The surface that the binder covers is a patch of beta strands and adjoining loops, where hydrophobic side chains lie among charged ones. It belongs to a TNase-like domain-containing protein from Pseudomonadota, and the sequence used may be just one domain of that protein.

Target sequence: MFRFLRRRSRRPSPLRRFRSFGSVAILAFAGTMALNSCDVPTSVTTAPGASALPADIDFSGRVTRIVDGDTFWISGQDVRIRVWGLDAPETNRPGGAAATAAMTRLVSGQVLHCRTRDIDRFGRIVGQCFLPDGRDITREMIRSGTATEFCRFSLNYYGTC

Starting binder, a 92-residue minibinder: QNFRREFRKILRLQRRLFRKQIRKLRKKGSAKARQKARLYRVIARLMRKRIRAAARRGKDPKRVRKAFLKFLRYLVKAGWFSMDSFRAAANQ

Predicted complex (target, then binder):
């Protein structure tokens, strides 16, 4: 997936490495997508302003340090959290400072509730994380304009591919 | 066929490694340890799904085993498993 190098700028076109990367990563995403049923009838109506957290939250913790616009540390974990479905420039690249600042404003000091979507080759948790009010931090970062949907892994989950 | 047997070996290895780690965490009994044990169970489920999908797609089990062991090395480096656990797996 994303090796030790975050400079996978996702720029141009050399997508081939992701396509053949691997059936392994693709299957993990497919498995998780089978859970989402638009017929989640138990969620009759969205709570008033508060949102329902997904039933399959795997861990929770407070954000303790922001690394960049799609990576941070969370209390209770000895490894970094890589935000699922989000593609942000590294802090030292064009747009990276803006993405890092946006993530900081969104999640610094907050307790997040996360579902594990994958573990990458660096041992990071690839997590889909939610604010206490239930907002999906990937969606909020995309809305901020500082980062984009990581379409190969999200498969258009956020609708912006 | 040998093909299916080889994939079952990978799955047994994966199950043994994760079960051992989960038992260690359960013995500690703390809330933090229970949360971490739950995370190991989720990771184990994701990996089994990947291994089974590779089998359904006809992937070479020797290459899948090699990739699995390489991934375990990253997990050791990241603190998910001990080096002893990796050595035990690699010698299987």
């Amino acid at each position: 997936m994303f090796r030790f190098l975050r400079r996978r700028s996702r720029r141009p076109s050399p997508l081939r490495r992701f396509r053949s990367f691997g059936s392994v990563a693709i299957l993990a995403f497919a498995g998780t997508m089978a859970l989402n049923s638009c017929d989640v009838p138990t969620s009759v109506t969205t709570a008033p302003g508060a949102s329902a957290l997904p039933a399959d939250i795997d861990f929770s913790g407070r954000v303790t340090r922001i690394v960049d616009g799609d990576t941070f540390w969370i209390s209770g974990q000895d490894v970094r959290i890589r935000v699922w479905g989000l593609d942000a420039p590294e802090t030292n690249r064009p747009g990276g400072a803006a993405a890092t600042a946006a993530m900081t404003r969104l999640v610094s000091g907050q307790v997040l509730h996360c579902r594990t979507r994958d573990i990458d080759r660096f041992g990071r948790i690839v997590g889909q994380c939610f604010l206490p009010d239930g907002r999906d931090i990937t969606r909020e970062m995309i809305r901020s304009g500082t980062a984009t949907e990581f379409c190969r892994f999200s498969l258009n989950y956020y609708g912006t591919c | 066929q040998n093909f299916r047997r080889e994939f079952r070996k990978i799955l047994r290895l994966q199950r043994r490694l994760f079960r051992k780690q989960i038992r260690k965490l359960r013995k500690k009994g703390s809330a933090k340890a229970r949360q971490k044990a739950r995370l190991y169970r989720v990771i184990a489920r994701l990996m089994r799904k990947r291994i089974r999908a590779a089998a359904r797609r006809g992937k070479d089990p020797k290459r899948v085993r090699k990739a699995f062991l390489k991934f375990l090395r990253y997990l050791v480096k990241a603190g998910w498993f001990s080096m002893d656990s990796f050595r035990a797996a690699a010698n299987q």

The binder's second helix runs past the target's Phe59, Asp78, Thr116 and Asp118, while its third helix and the following loop meet the target's Ile119, Arg121 and Gly123. Every structure and outcome here is computed, and no affinity has been measured. Each variant is compared with the parent, the best design up to that point.

Q35I + I43F + K59Y changes two residues in the binder's second helix: Gln35, which rests on the target's Phe59, and Ile43, which rests on the target's Ile119. The binder's Lys59 sits in a loop without a regular partner. The modelled interface deteriorates sharply. No reliable placement emerges; a phenylalanine may crowd Ile119, but any of the three edits could be responsible.

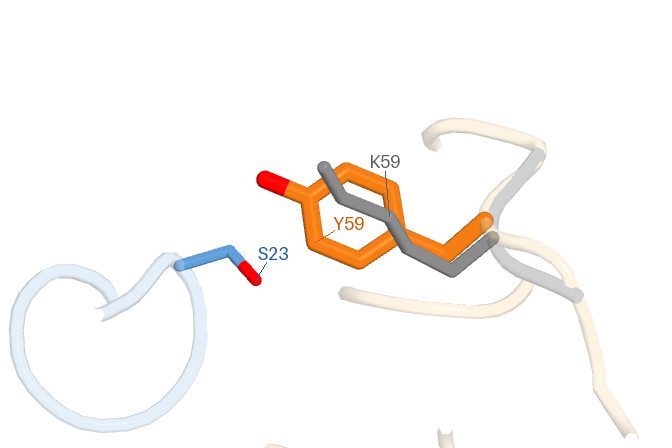
K59Y laid onto the parent's pose near the target's Ser23, with the old side chain gray, the new one orange and target residues blue. Dashes in these pictures mark polar contacts in a single prediction; the text goes by what most predictions agree on, which may be fewer bonds.

F71H + Y74I alters the third helix, where Phe71 lies against the target's Ile119 and Arg121, and Tyr74 leans on Arg121 and hydrogen-bonds to it. The pair is predicted to be harmless, with no clear gain, and the parent stays. As the binder moves, His71 only grazes Ile119 and Asp120, while Ile74 meets Arg121 and Phe122. The binder's Leu75 settles onto Ile119 and its Val42 leaves Thr116, so gains and losses may cancel.

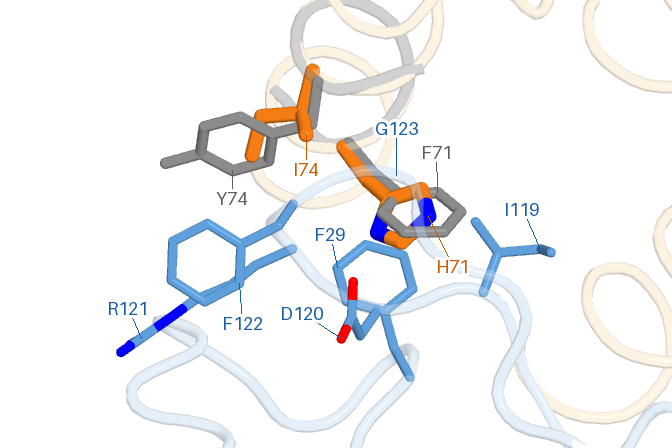
F71H + Y74I, with the old binder laid onto the new pose, beside the target's Ile119, Asp120, Arg121 and Phe122.

R50W + Y74F replaces Arg50, the second-helix residue that forms a salt bridge with the target's Asp118, and removes the hydroxyl from Tyr74, the partner of Arg121. This variant is far less likely to bind, by the model. Its position is uncertain, but tryptophan cannot supply the positive charge, nor phenylalanine the side-chain hydrogen bond.

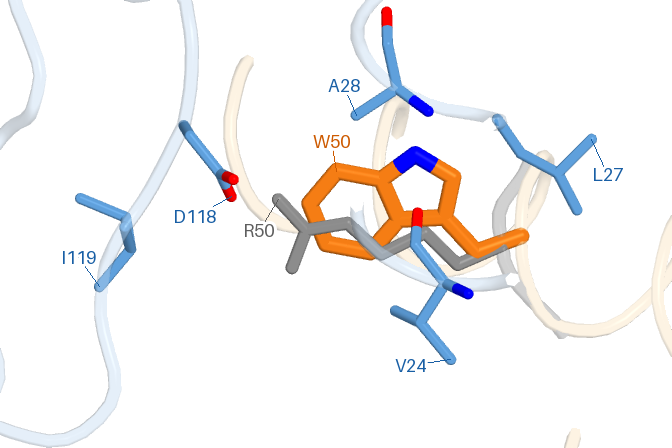
R50W superimposed on the parent's pose, near the target's Asp118 and Ile119.

In K36M + L75V, the binder gives up Lys36, salt-bridged to the target's Asp78, and shortens Leu75, which brushes Ile119 and Gly123. The change is computed to be strongly unfavorable. The model finds no dependable arrangement. Methionine has roughly lysine's length without its charge, making the salt bridge a plausible loss, though the smaller valine may also matter.

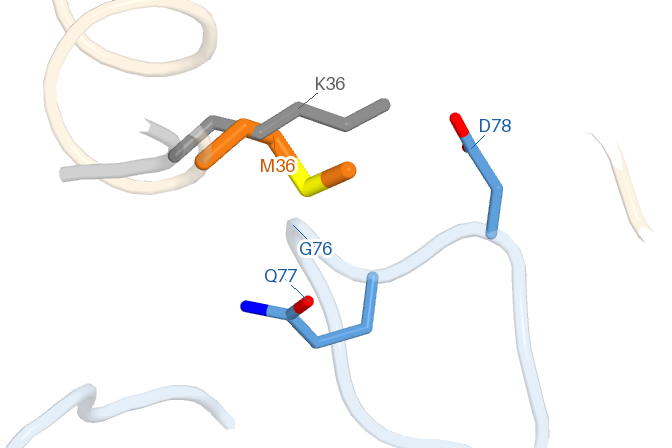
K36M on the parent's pose, with the target's Gly76, Gln77 and Asp78.

Q35N + R50K makes conservative substitutions at Gln35, against the target's Phe59, and Arg50, paired with Asp118. Together they are predicted to be harmful. The binder shifts, and Lys50 retains the salt bridge, but Asn35 has no consistent contact. Being one methylene shorter than glutamine, it probably falls short of Phe59.

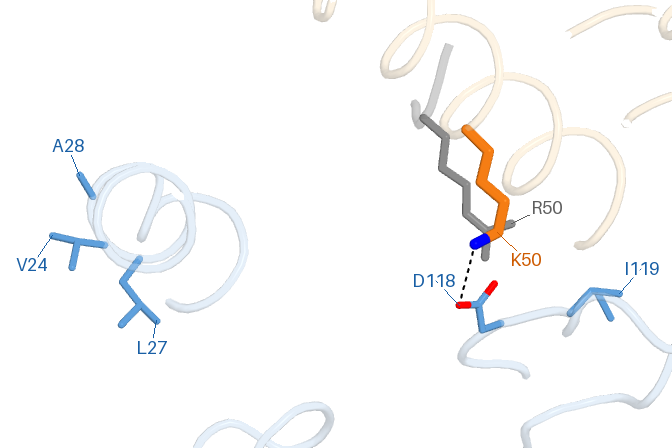
R50K beside the target's Asp118 and Ile119.

Q35W + Y74Q puts a large ring in place of Gln35, the neighbor of the target's Phe59, and an amide in place of Tyr74, on Arg121. The modelled interface deteriorates. With no trustworthy pose to inspect, the cause is unclear, although tryptophan may be too bulky for the space glutamine occupies.

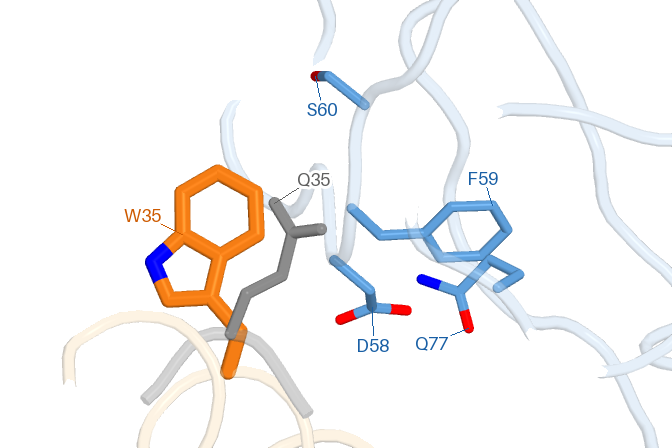
Q35W among the target's Asp58, Phe59, Ser60 and Gln77.

R50Y + F71Y brings tyrosine to both helices, replacing Arg50 opposite the target's Asp118 and Phe71 over Ile119 and Arg121. By the model, the variant is less likely to bind. It cannot be docked with confidence. The salt bridge is no longer possible, and a hydroxyl at position 71 might be poorly accommodated.

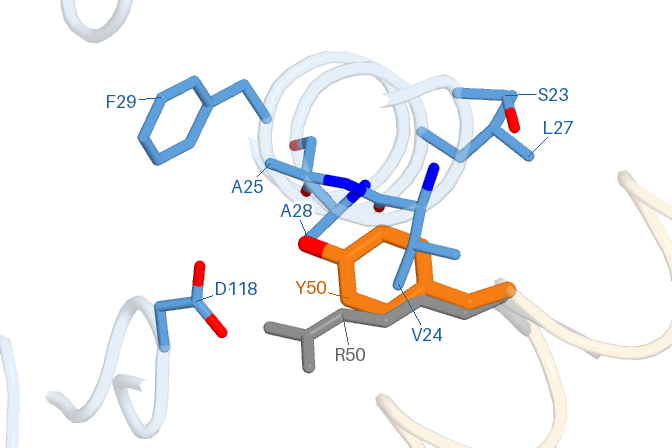
R50Y overlaid on the parent's pose, near the target's Leu27, Ala28 and Asp118.

L39K + A78V edits Leu39, nestled against the target's Phe59 and Thr116, and Ala78, which sits on Gly123. The pair is predicted to be very harmful. The binder's placement becomes doubtful. Lysine may bring a charge where water cannot easily reach it, and valine may be too wide, since a residue facing glycine often lies close to the backbone.

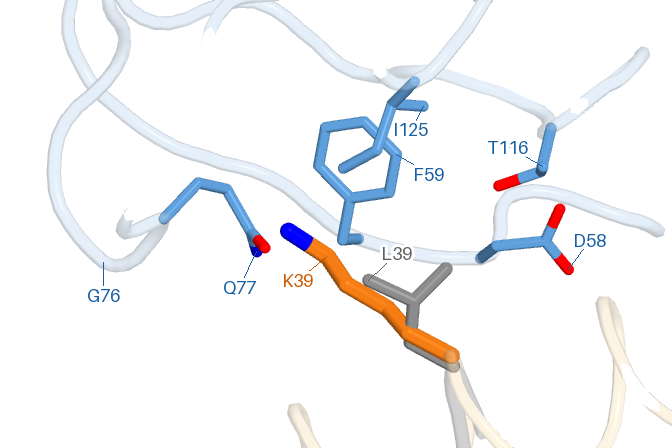
L39K on the parent's pose, with the target's Phe59, Gln77 and Thr116.

K32R + Q35G + R50S changes three second-helix residues: Lys32 on the target's Gly76, Gln35 on Phe59 and Arg50 on Asp118. The combination is computed to be highly unfavorable. No convincing complex forms. Glycine removes a side chain and tends to destabilize helices, and serine gives up the charge pair, so several costs may add up.

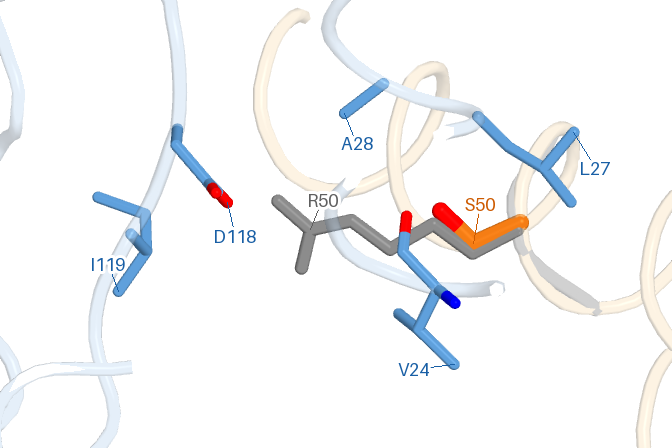
R50S laid onto the parent's pose, near the target's Asp118 and Ile119.

With F71M + A78F, the third helix loses the ring that covers the target's Ile119 and Arg121 and gains one in place of the alanine on Gly123. The variant is much less likely to bind, by the model. Its pose is unresolved. As with valine, a larger residue at position 78 may hold the helix away from the target's loop, though methionine could contribute too.

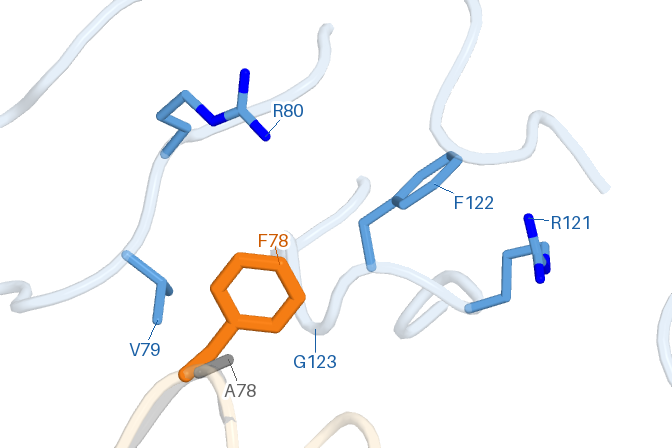
A78F superimposed on the parent's pose, facing the target's Arg121, Phe122 and Gly123.

Y74F + W80F trims Tyr74, on the target's Arg121, and the loop residue Trp80, which lies against Val79, Ile119 and Ile125 and hydrogen-bonds to the backbone of Gly123. The modelled interface deteriorates greatly. The model settles on no firm placement. Phenylalanine covers less surface than tryptophan and lacks its ring NH, a likely cost, but Y74F has appeared in another large decline and cannot be cleared.

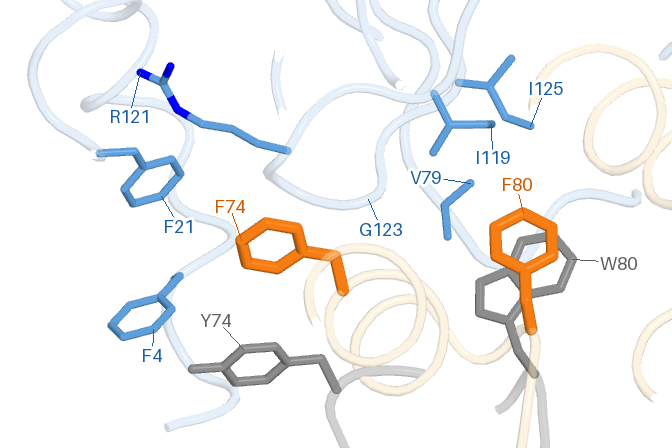
Y74F + W80F with the target's Val79, Ile119, Arg121, Gly123 and Ile125.

Q35K + L39R adds positive charges at Gln35 and Leu39, which both touch the target's Phe59, with Leu39 also reaching Thr116. These edits are predicted to be severely harmful. The resulting geometry is unreliable. Long, charged side chains may fit poorly around Phe59, and could repel the lysines and arginines that already crowd this helix.

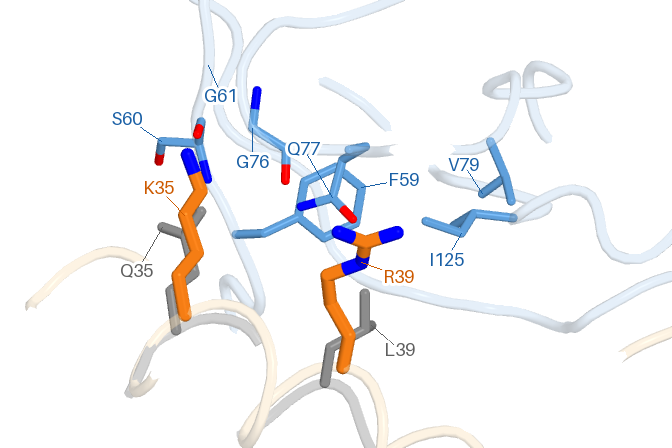
Q35K + L39R on the parent's pose, around the target's Phe59, Gly76 and Gln77.

L46I + Y74R swaps Leu46, in light contact with the target's Thr116, Arg117 and Asp118, for its isomer, and replaces the tyrosine on Arg121. The modelled interface improves, and both edits pass into the new parent. The binder repositions, with Ile46 skimming the same residues. Arg74 lies along Arg121 and hydrogen-bonds to its backbone, which may outweigh the closeness of like charges, although neither edit is tested alone.

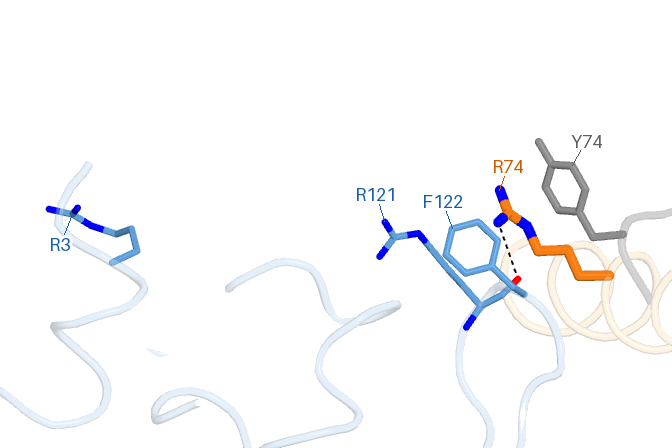
Y74R beside the target's Arg3, Arg121 and Phe122.

R50Q + A53I + R63Y neutralizes Arg50, the partner of the target's Asp118, and changes Ala53 and Arg63, which have no lasting target contacts. The set is computed to be strongly unfavorable. No credible pose remains. The other edits could disturb the binder's fold, but every uncharged replacement at position 50 has accompanied a decline, which points toward the salt bridge.

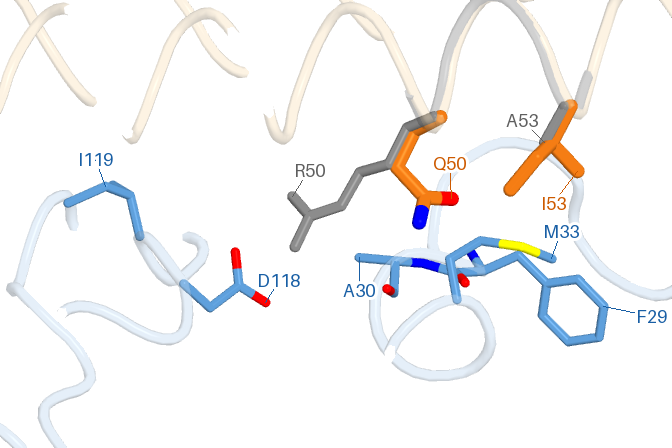
R50Q + A53I laid onto the parent's pose, near the target's Phe29, Asp118 and Ile119.

Q35N + K49S shortens Gln35, which in this parent touches the target's Phe59 and hydrogen-bonds to the Ser60 backbone, along with Lys49, which has no regular partner. The variant is less likely to bind, by the model. In the altered pose, Asn35 merely brushes Asp58 and Ser49 stays unengaged. Asparagine has now lost Phe59 in two different pairings, suggesting that reach matters here.

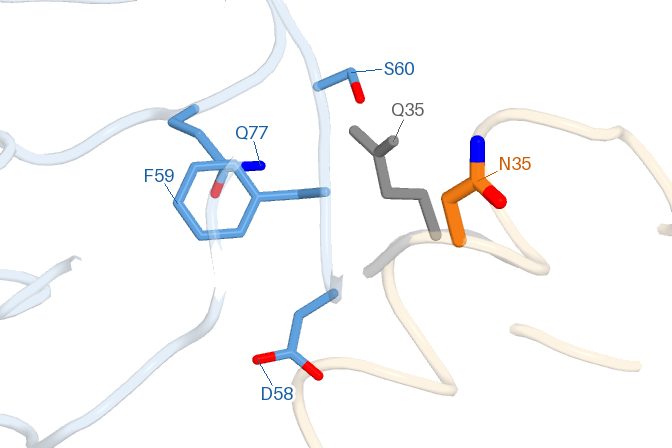
Q35N with the target's Asp58, Phe59, Ser60 and Gln77.

R50K + R74N edits Arg50, paired with the target's Asp118, and Arg74, which lies along Arg121 and bonds to its backbone. The modelled interface improves greatly, and this variant becomes the parent. Lys50 keeps the salt bridge, and Asn74 keeps the backbone hydrogen bond without setting a positive charge beside Arg121. Relief of that repulsion is a plausible reason, though lysine may share the credit. Its presence here also casts more suspicion on Q35N in the earlier Q35N + R50K.

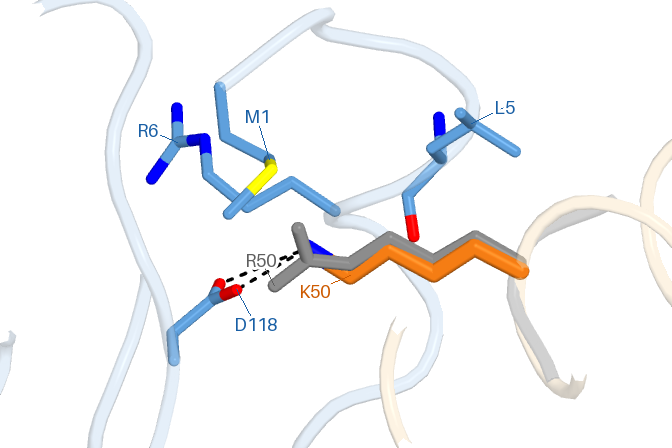
R50K, with the old binder laid onto the new pose, near the target's Leu5, Arg6 and Asp118.

L39N + K59F + A67Q replaces Leu39, against the target's Phe59 and Thr116, the unengaged loop residue Lys59, and Ala67, which grazes the target's Phe4. The trio is predicted to be helpful and is carried forward. The binder adjusts, and Asn39 hydrogen-bonds to the target's Gln77, while Gln35 loses its bond to Ser60. The binder's new Phe59 and Gln67 make no sustained contact. Position 39 may therefore accept a compact, neutral polar group better than a long, charged one, although the three edits cannot be separated.

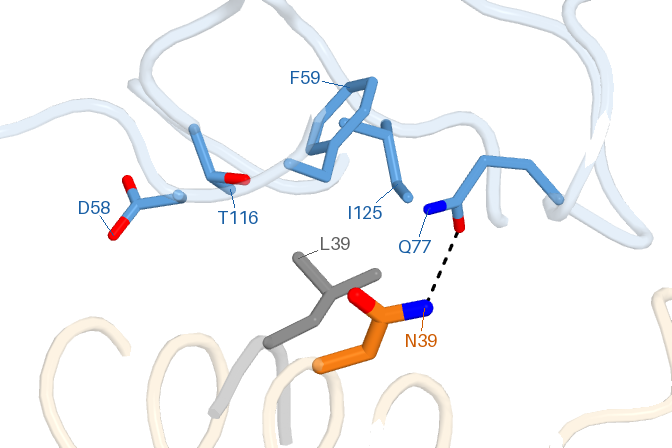
L39N among the target's Phe59, Gln77 and Thr116.

K32Y + R38S + K50R changes Lys32, lightly touching the target's Asp78, Arg38, resting on Asp58, and Lys50, paired with Asp118. The combination is computed to be markedly unfavorable. In the shifted complex, Tyr32 meets Gly76 and hydrogen-bonds to Asp78, Arg50 keeps the salt bridge, and Ser38 scarcely reaches Asp58. Removing positive charges near the aspartates may cost more than the new bond returns, but the contacts do not settle the matter.

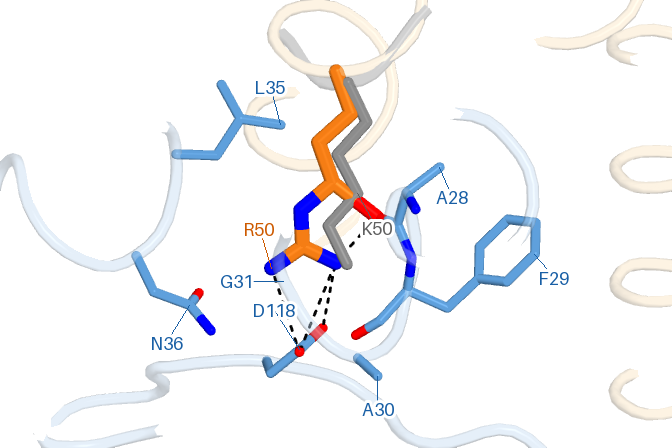
K50R, with the old binder laid onto the new pose, near the target's Phe29, Leu35 and Asp118.

The best design overall is thus the variant made by L39N + K59F + A67Q. It differs from the start by L39N + L46I + R50K + K59F + A67Q + Y74N, has a confidently modelled interface, and is far more likely to bind, by the model.

Final binder sequence: QNFRREFRKILRLQRRLFRKQIRKLRKKGSAKARQKARNYRVIARIMRKKIRAAARRGFDPKRVRKQFLKFLRNLVKAGWFSMDSFRAAANQ

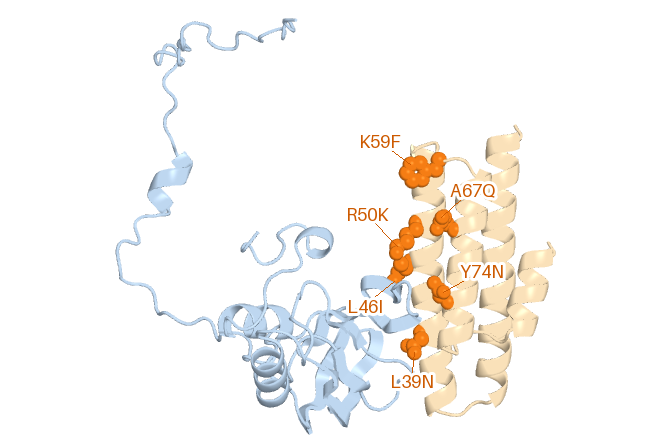
The whole final complex, with the target pale blue, the binder pale orange and side chains that differ from the start as orange spheres.

For this target, the predictions favor hydrophobic cover over Ile119, supplied by the binder's Ile43, Phe71, Leu75 and Trp80. The tryptophan also reaches the target's Val79 and Ile125 and bonds to the Gly123 backbone, while a small Ala78 sits against that glycine. Along the second helix, Val42 and Ile46 cover the target's Thr116.

Around this center, the predictions favor positive side chains facing aspartates: Lys36 at the target's Asp78, Arg38 at Asp58, and lysine or arginine at position 50 for Asp118. Neutral amides of suitable length fill the remaining sites, with Gln35 reaching the target's Phe59, Asn39 bonding to Gln77 and Asn74 bonding to the backbone of Arg121.

They weigh against removing the charge at 36 or 50, enlarging 43 or 78, shrinking 35 or 80, and placing long positive side chains at 39. Because every variant combines edits, these preferences are inferences, best supported where a pattern recurs, as it does at positions 35 and 50.